Engineer: The target is an ABC transporter from Arthrobacter, possibly just one domain of it, and the binder is a nanobody.

The target sequence is: MELMGQVEHHDQLRAWARGDITAEAAVELLIRAFGGRFADRGNAWVVPDEPSAWVDWEKIPEWTGGLSGGERRFLLLAASLGGGEPADLSDVSMLDYALQDLLLDALRHAGGRRVF

The starting nanobody is: EVQLVESGGGQVETGGSLRLSCQASGSIEDFYRLAWFRQRPGKEREFVATINRYGDVTTYGSSVKGRFTISRDNAKSTVYLQMNSLKPEDTAVYYCYAKELGSRSWGQGTQVTVSS

This is the structural model for those sequences.
Amino acid sequence: MELMGQVEHHDQLRAWARGDITAEAAVELLIRAFGGRFADRGNAWVVPDEPSAWVDWEKIPEWTGGLSGGERRFLLLAASLGGGEPADLSDVSMLDYALQDLLLDALRHAGGRRVF
Amino acid sequence: EVQLVESGGGQVETGGSLRLSCQASGSIEDFYRLAWFRQRPGKEREFVATINRYGDVTTYGSSVKGRFTISRDNAKSTVYLQMNSLKPEDTAVYYCYAKELGSRSWGQGTQVTVSS
């Protein structure tokens, strides 16, 4: 996968989320954490709409079984912010500091601050 | 939460037009995303159109762009989908969707059938 193709894909997800402040924040979580792995086109929740894509937040909980505990906790929190999926906010305490900081930025953005 | 009821579906010939309406049980002015999705026979749900809270950002699925127009009327608590130049592949159940912070609602759907 070419680097320019990944940048274009991420921008297409951002464009899809534009105007929906919690989806904007949650898409940034997918893009910025774990090298963008959870924003990749191979994930079941990244639904193709060529040349673009959109995120089906409702698919995320069923597809976390092969992930580390930290990955799973982070991803479920992102699905909660983006699409209202159930999540346990106490899971934030189990994430490393870099992921906690990213989540705080996402919450500021969702609350109306222009962080992203 | 808010209840959504779609109307305006029906049968129409190829090249024809229909206007779908989605009536909400309460105010929609605070909803960050109002959208239409559809499910074609034997297919998964797909994205059709969205409109943001302020009405100034719209996004369309690639297969409907240029033919469909989403709009909102906050005074009537109603979301519309104007569908022009209809094709047989537009045959589907169309669902209204509304999202506010931490909350989402789906309508029960309205059938659109486009004949050859």
């Amino acid at each position: 996968m070419e680097l320019m193709g990944q940048v274009e894909h991420h921008d297409q997800l951002r464009a899809w989320a534009r105007g929906d402040i919690t989806a904007e924040a949650a898409v940034e979580l997918l893009i910025r954490a774990f090298g963008g792995r959870f924003a990749d086109r191979g994930n079941a929740w990244v639904v193709p709409d060529e040349p673009s894509a959109w995120v089906d937040w409702e698919k995320i909980p069923e597809w976390t079984g092969g992930l580390s505990g930290g990955e799973r906790r982070f991803l479920l929190l992102a699905a909660s912010l983006g699409g209202g999926e159930p999540a346990d906010l106490s899971d934030v305490s189990m994430l490393d500091y870099a992921l906690q900081d990213l989540l705080l930025d996402a919450l500021r953005h969702a609350g109306g601050r222009r962080v992203f | 939460e808010v209840q959504l009821v779609e109307s305006g579906g029906g049968q129409v010939e190829t090249g024809g037009s229909l206007r779908l309406s989605c009536q909400a049980s309460g105010s929609i002015e605070d909803f960050y995303r109002l959208a239409w999705f559809r499910q074609r026979p034997g297919k998964e749900r797909e994205f059709v159109a969205t409109i943001n809270r302020y009405g100034d950002v719209t996004t369309y699925g690639s297969s409907v762009k240029g033919r469909f127009t989403i709009s909102r009327d906050n005074a009537k608590s109603t979301v519309y989908l104007q569908m022009n130049s209809l094709k047989p592949e537009d045959t589907a159940v169309y669902y209204c969707y509304a999202k506010e912070l931490g909350s989402r609602s789906w309508g029960q759907g309205t059938q659109v059938t486009v004949s050859s």

Where is the site?

Analyst: It spans the target's helices and loops from Ala15 to Ala23 and Leu81 to Glu85, along with a stretch from Asp49 to Lys59 that includes Trp54. Residues are numbered sequentially along each chain, without an antibody numbering scheme. All the structures and binding effects here are computed, and none is measured.

Engineer: The starting design is the running best. What happens with arginine in place of its Lys99, in CDR3?

Analyst: The swap is predicted to be tolerated, with no real gain. Lysine forms a salt bridge with the target's Asp20 and hydrogen bonds to Thr22 and the Gly82 backbone. Arginine keeps only the Thr22 bond, but reaches the backbone of Ser80 and Leu81 and rests on Gly83. The binder's Arg33 also loses its bond to the target's Trp16 backbone. Gains and losses seem to cancel, and lysine stays.

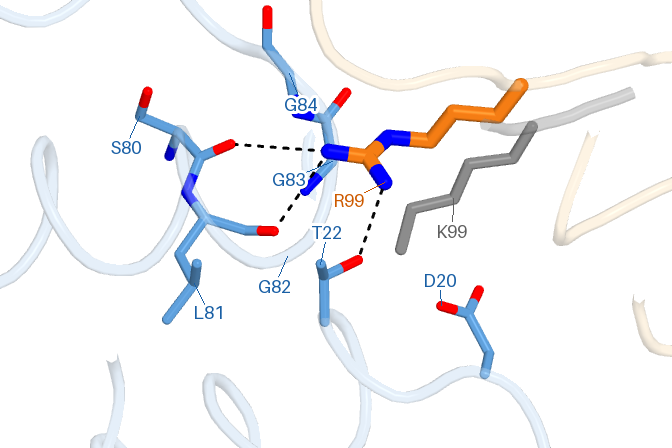
Arginine in place of Lys99 near the target's Asp20, Thr22 and Ser80 to Gly84, with the old side chain gray, the new one orange and target residues blue. The close-ups each come from a single predicted structure, whose polar contacts are dashed; only those that persist from model to model count as bonds in the text.

Engineer: What about isoleucine in place of both Val57 and Thr59, in CDR2?

Analyst: Predicted binding is improved. Ile57 lies against the target's Arg18, as valine does, while Ile59 settles onto the target's Trp16, which threonine only grazes. More nonpolar surface against that ring is a plausible reason, though neither swap is seen alone. This mutant becomes the running best.

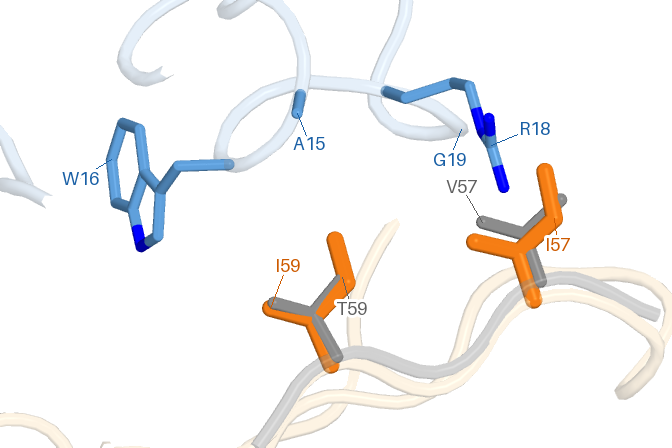
Isoleucine in place of Val57 and Thr59, with the target's Ala15, Trp16, Arg18 and Gly19.

Engineer: And leucine in place of Arg104, in CDR3?

Analyst: That is expected to hurt. Arginine makes salt bridges with the target's Glu58 and Glu85 and bonds to the Gly83 backbone. The mutant has no reliable modelled position on the target, but leucine's side chain can offer neither charge nor hydrogen bonds, which probably explains the loss. Arg104 stays.

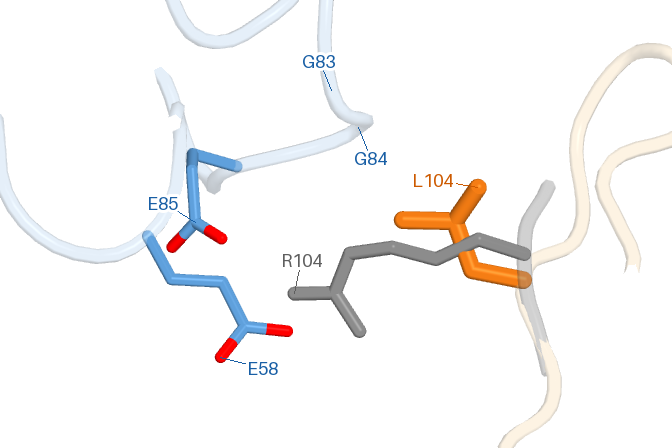
Leucine in place of Arg104, with the target's Glu58, Gly83, Gly84 and Glu85.

Engineer: How does phenylalanine do in place of Ile57?

Analyst: It is strongly disfavored by the calculation. Isoleucine fits against the target's Arg18, whereas the mutant cannot be placed with confidence. A rigid ring may be the wrong shape for this spot, and the running best keeps isoleucine.

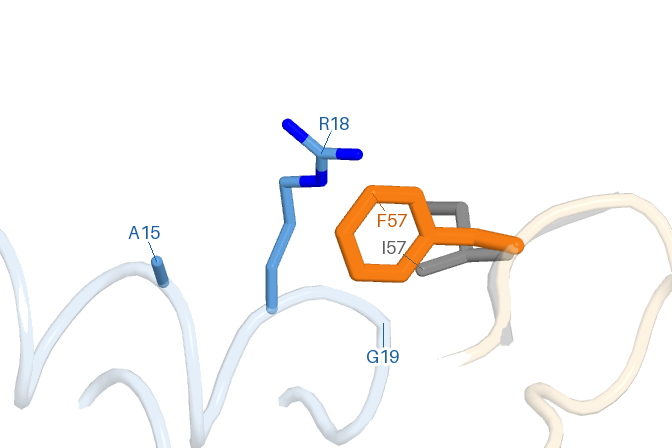
Phenylalanine in place of Ile57, overlaid on the earlier design's pose, with the target's Ala15, Arg18 and Gly19.

Engineer: Suppose CDR3 has isoleucine in place of Lys99 and threonine in place of Arg104.

Analyst: Together they are predicted to be very damaging. The swaps remove the positive charges that pair with the target's Asp20, Glu58 and Glu85, and no dependable binding arrangement emerges. Short, neutral side chains presumably cannot replace those links, though the share of each swap is unknown. Neither is kept.

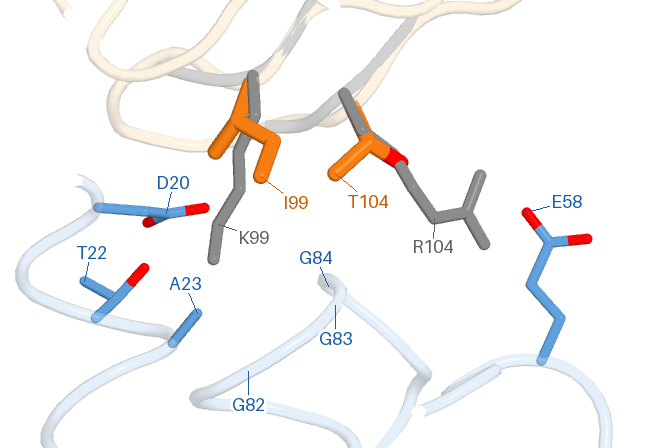
Isoleucine in place of Lys99 and threonine in place of Arg104, overlaid on the earlier pose near the target's Asp20, Thr22, Glu58 and Gly82 to Gly84.

Engineer: In CDR1, what does leucine do in place of Arg33?

Analyst: Predicted binding is greatly reduced. Arginine lies against the target's Trp16 and Asp20, bonding to the backbone of the first and forming a salt bridge with the second. With leucine, the complex is too uncertain to read. A greasy group beside a carboxylate is a likely liability, and the swap is dropped.

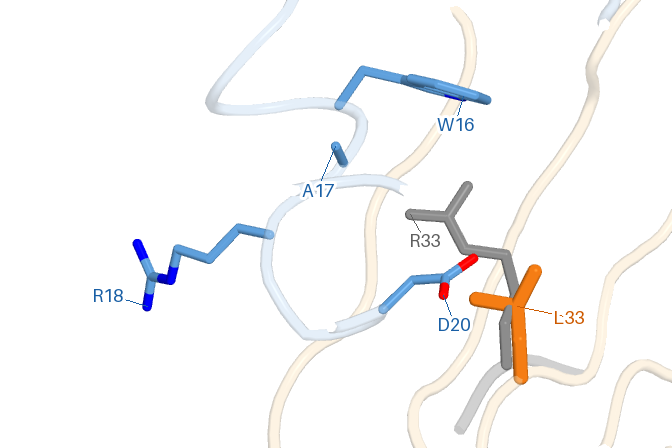
Leucine in place of Arg33, with the target's Trp16, Ala17, Arg18 and Asp20.

Engineer: And serine in place of Arg33?

Analyst: This one is expected to help a great deal. Serine gives up the salt bridge and the Trp16 contacts, but touches and hydrogen bonds to the target's Asp20. Elsewhere, the binder's Ile57, Ser62 and Lys99 gain contacts with the target's Gly19, Asp49 backbone and Gly83, respectively. A small polar residue may let the surfaces settle together while still satisfying the aspartate. Ser33 joins the running best.

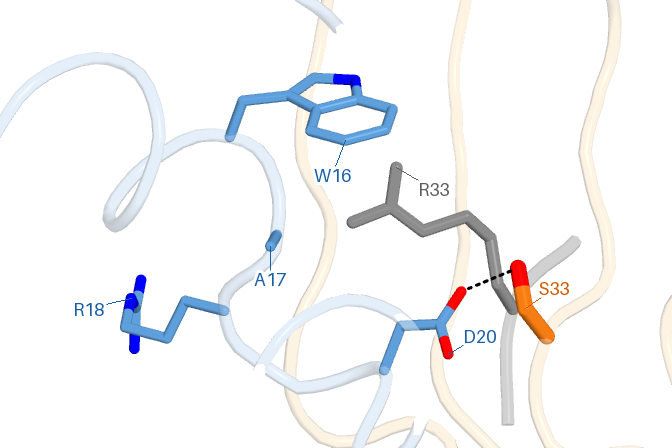
Serine in place of Arg33, with the target's Trp16, Ala17, Arg18 and Asp20.

Engineer: What about arginine in place of Tyr97, at the base of CDR3?

Analyst: The calculation favors it. Tyrosine only brushes the target's Gly83, and arginine has no consistent partner, so the contacts do not explain the gain. Extra positive charge near an acidic site might contribute, but that is a guess. Arg97 is carried forward.

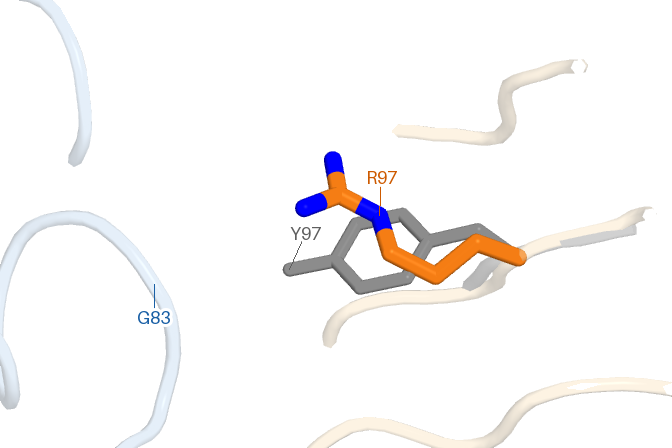
Arginine in place of Tyr97, with the target's Gly83.

Engineer: Back in CDR2, how does leucine fare in place of Ile57?

Analyst: It is expected to hurt badly. Isoleucine now covers the target's Arg18 and Gly19, while the leucine mutant finds no trustworthy placement. The two residues are isomers, so shape seems to matter more than greasiness. Valine and isoleucine branch next to the backbone, which suits a strand, whereas leucine and phenylalanine do not branch there. Ile57 stays.

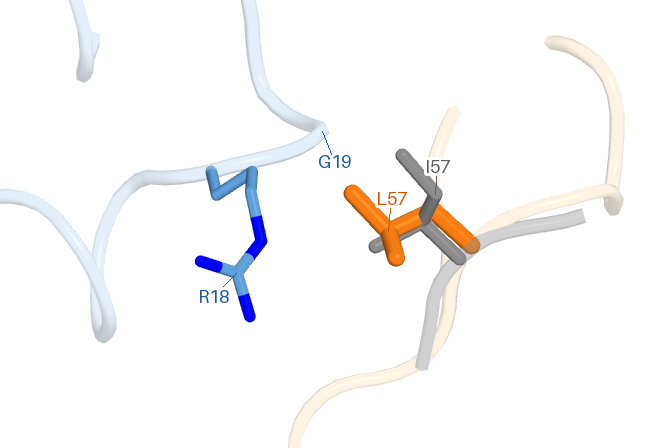
Leucine in place of Ile57, with the target's Arg18 and Gly19.

Engineer: And aspartate in place of Tyr54, in the same loop?

Analyst: Predicted binding is essentially unchanged. Neither side chain makes lasting contact with the target, which probably explains why such different chemistry matters so little. The running best keeps tyrosine.

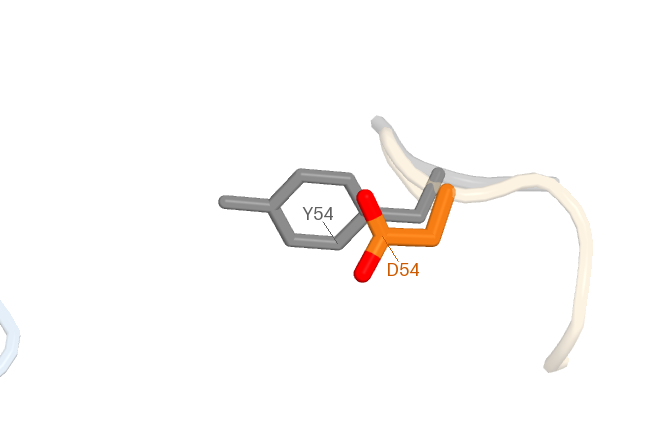
Aspartate in place of Tyr54, with no target residue close enough to be drawn.

Engineer: What if tyrosine goes in place of both Ser103 and Arg104?

Analyst: The pair is heavily disfavored by the calculation. Tyr104 rests on the target's Trp57 and Gly83, but the salt bridges to Glu58 and Glu85 vanish. Ser103's backbone bond to the target's Gly84 passes to the binder's Gly102, leaving Tyr103 only skimming the surface. The binder's Lys99 also shifts from the target's Gly82 and Gly83 toward Asp20. Aromatic contact apparently does not make up for these losses, and both swaps are dropped.

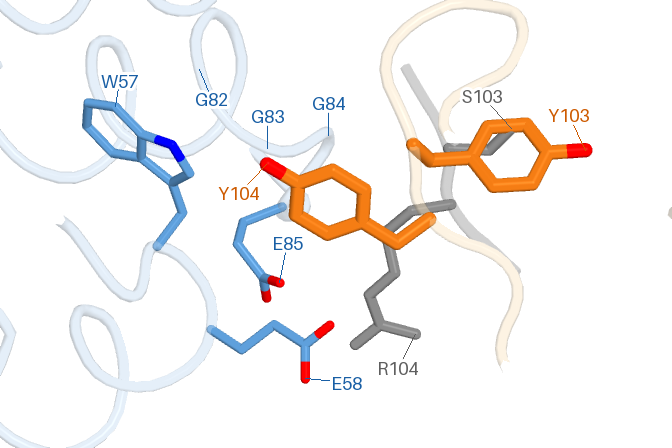
Tyrosine in place of Ser103 and Arg104, with the target's Trp57, Glu58 and Gly82 to Glu85.

Engineer: How about aspartate in place of Tyr32, in CDR1, with arginine in place of Glu100, in CDR3?

Analyst: The combination is predicted to be advantageous. Tyrosine leans on the target's Ile21 and Thr22, whereas aspartate hydrogen bonds to Thr22. Arg100 just reaches the target's Gly84, where glutamate has no regular partner. The binder's Ile59 and Leu101 also gain contact with the target's Arg18 and Leu81, respectively. The new bond or the charge reversal at 100 could be responsible, and both swaps enter the running best.

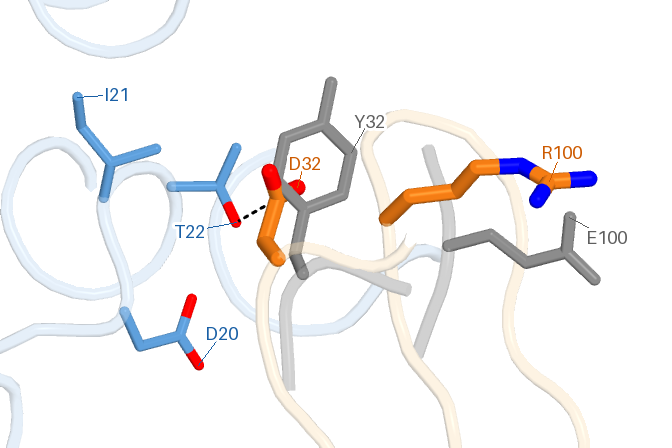
Aspartate in place of Tyr32 and arginine in place of Glu100, with the target's Asp20, Ile21 and Thr22.

Engineer: Now take tyrosine in place of Asp32, with proline in place of Arg104.

Analyst: Predicted binding is sharply reduced. Tyrosine touches the target's Thr22 without the hydrogen bond. Proline loses the Glu58 and Glu85 salt bridges and hardly reaches Gly83, while the binder's Lys99, Leu101 and Trp106 also shed contacts. Losing Arg104 is a likely cause, given the leucine result there, but tyrosine may contribute. Neither swap is kept.

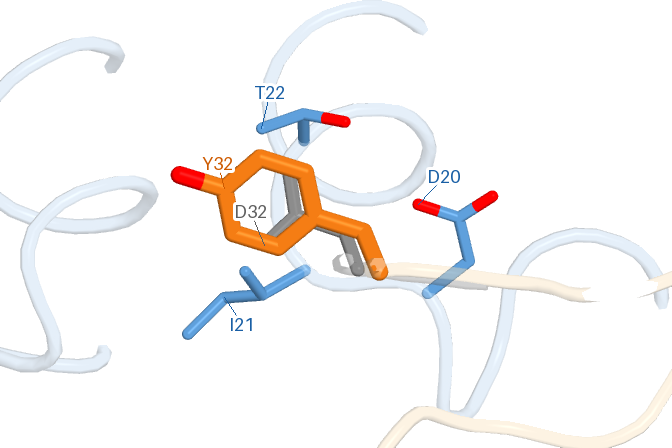
Tyrosine in place of Asp32, with the target's Asp20, Ile21 and Thr22.

Engineer: What does arginine in place of Ser33 do in this background?

Analyst: It is predicted to be highly damaging. The salt bridge with the target's Asp20 returns, and the binder's Arg97 gains one with Glu58. Yet the binder's Asp32, Ser62 and Lys99 lose contacts with the target's Thr22, Asp49 backbone and Gly82, respectively. The long side chain seems to disturb the wider fit, so added salt bridges need not mean better predicted binding. Ser33 stays.

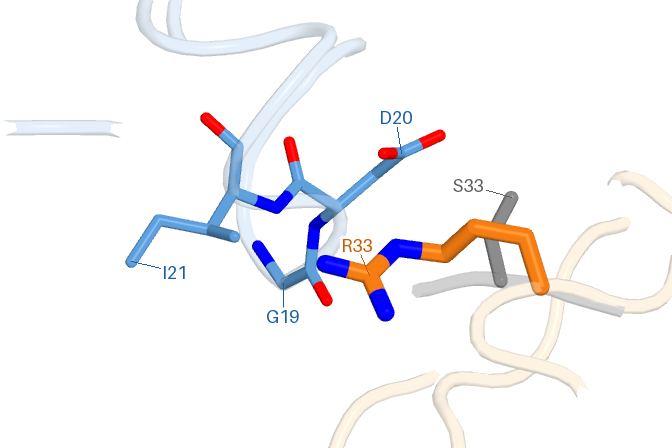
Arginine in place of Ser33, with the target's Gly19, Asp20 and Ile21.

Engineer: And leucine in place of Ile57, together with tyrosine in place of Arg97?

Analyst: The calculation strongly disfavors this mutant. In the running best, Ile57 sits on the target's Arg18 and Gly19, and Arg97 lightly touches Asp20. The mutant gives no credible arrangement to compare. Leucine alone causes a large predicted loss in the earlier background, so this says little about position 97. Both swaps are dropped.

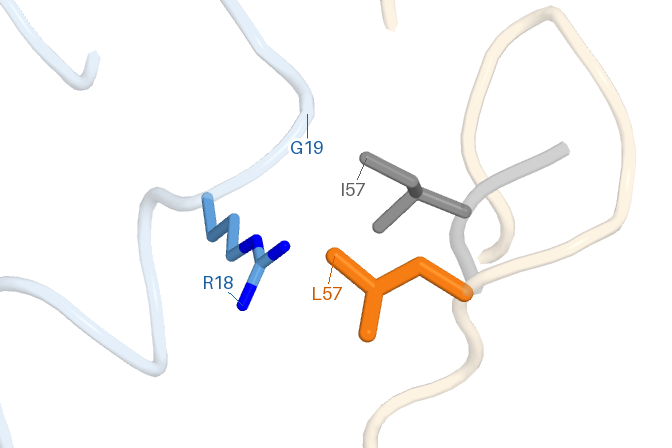
Leucine in place of Ile57, with the target's Arg18 and Gly19.

Engineer: What about asparagine in place of Ser33 and glutamine in place of Ser103?

Analyst: They are expected to hurt considerably. Asparagine still touches the target's Asp20 but lacks serine's hydrogen bond, and position 103 loses its backbone bond to the target's Gly84. The binder's Asp32, Ile59 and Leu101 lose contacts too. Either position may have little room for a larger group, and both serines stay.

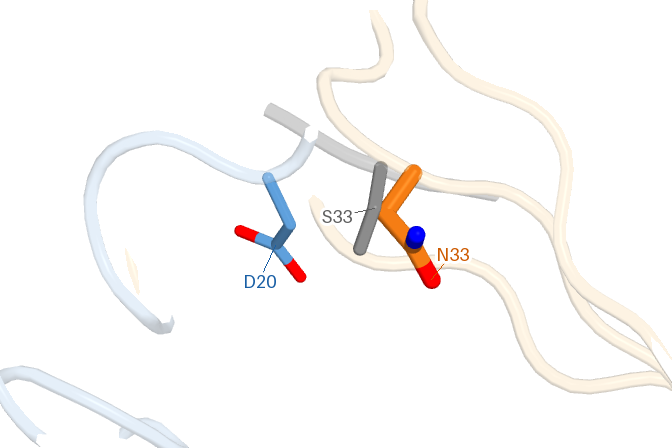
Asparagine in place of Ser33, with the target's Asp20.

Engineer: And aspartate in place of Ile57, with histidine in place of Ser103?

Analyst: Predicted binding is much reduced. Aspartate forms a salt bridge with the target's Arg18 but gives up Gly19, and histidine loses the backbone bond to Gly84. The binder's Ile59 also leaves the target's Arg18, and its Ser62 loses a bond to the Asp49 backbone. The new charge pair does not appear to compensate, though neither swap can be blamed alone. Neither is kept.

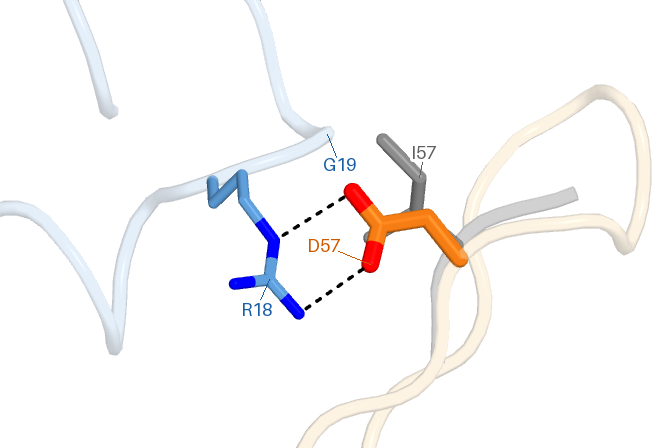
Aspartate in place of Ile57, with the target's Arg18 and Gly19.

Engineer: Which design comes out best overall?

Analyst: The one carrying Asp32, Ser33, Ile57, Ile59, Arg97 and Arg100. Its predicted binding is greatly improved over the start, and its interface is modelled with confidence.

Its sequence is: EVQLVESGGGQVETGGSLRLSCQASGSIEDFDSLAWFRQRPGKEREFVATINRYGDITIYGSSVKGRFTISRDNAKSTVYLQMNSLKPEDTAVYYCRAKRLGSRSWGQGTQVTVSS

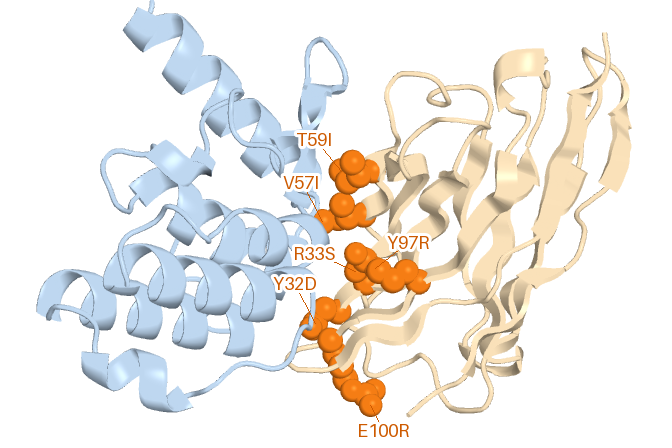
The whole final complex, with the target pale blue, the binder pale orange and the side chains that differ from the start as orange spheres.

Engineer: So what does this target want from a binder?

Analyst: The predictions favor positive charge in CDR3, with Arg104 between the target's Glu58 and Glu85, and lysine at 99 near Asp20 and Thr22, where arginine is also tolerated. They favor a small polar serine at 33 against the target's Asp20, and isoleucines at 57 and 59 over its Trp16, Arg18 and Gly19. Arg97 and the pairing of Asp32 with Arg100 are favored for less certain reasons.

The framework also carries the modelled interface, although no swap probes it. The binder's Phe37 and Phe47 cover the target's Trp54, while its Glu44, Ser62 and Trp106 meet the target's Lys59, Asp49 and Glu58, respectively.

The predictions argue against removing the charge at 104, placing arginine or leucine at 33, or placing leucine or phenylalanine at 57. Larger residues at 103 are suspect too, though they appear only alongside other swaps. Above all, the calculation favors side chains that preserve the surrounding fit over ones that add a salt bridge at its expense.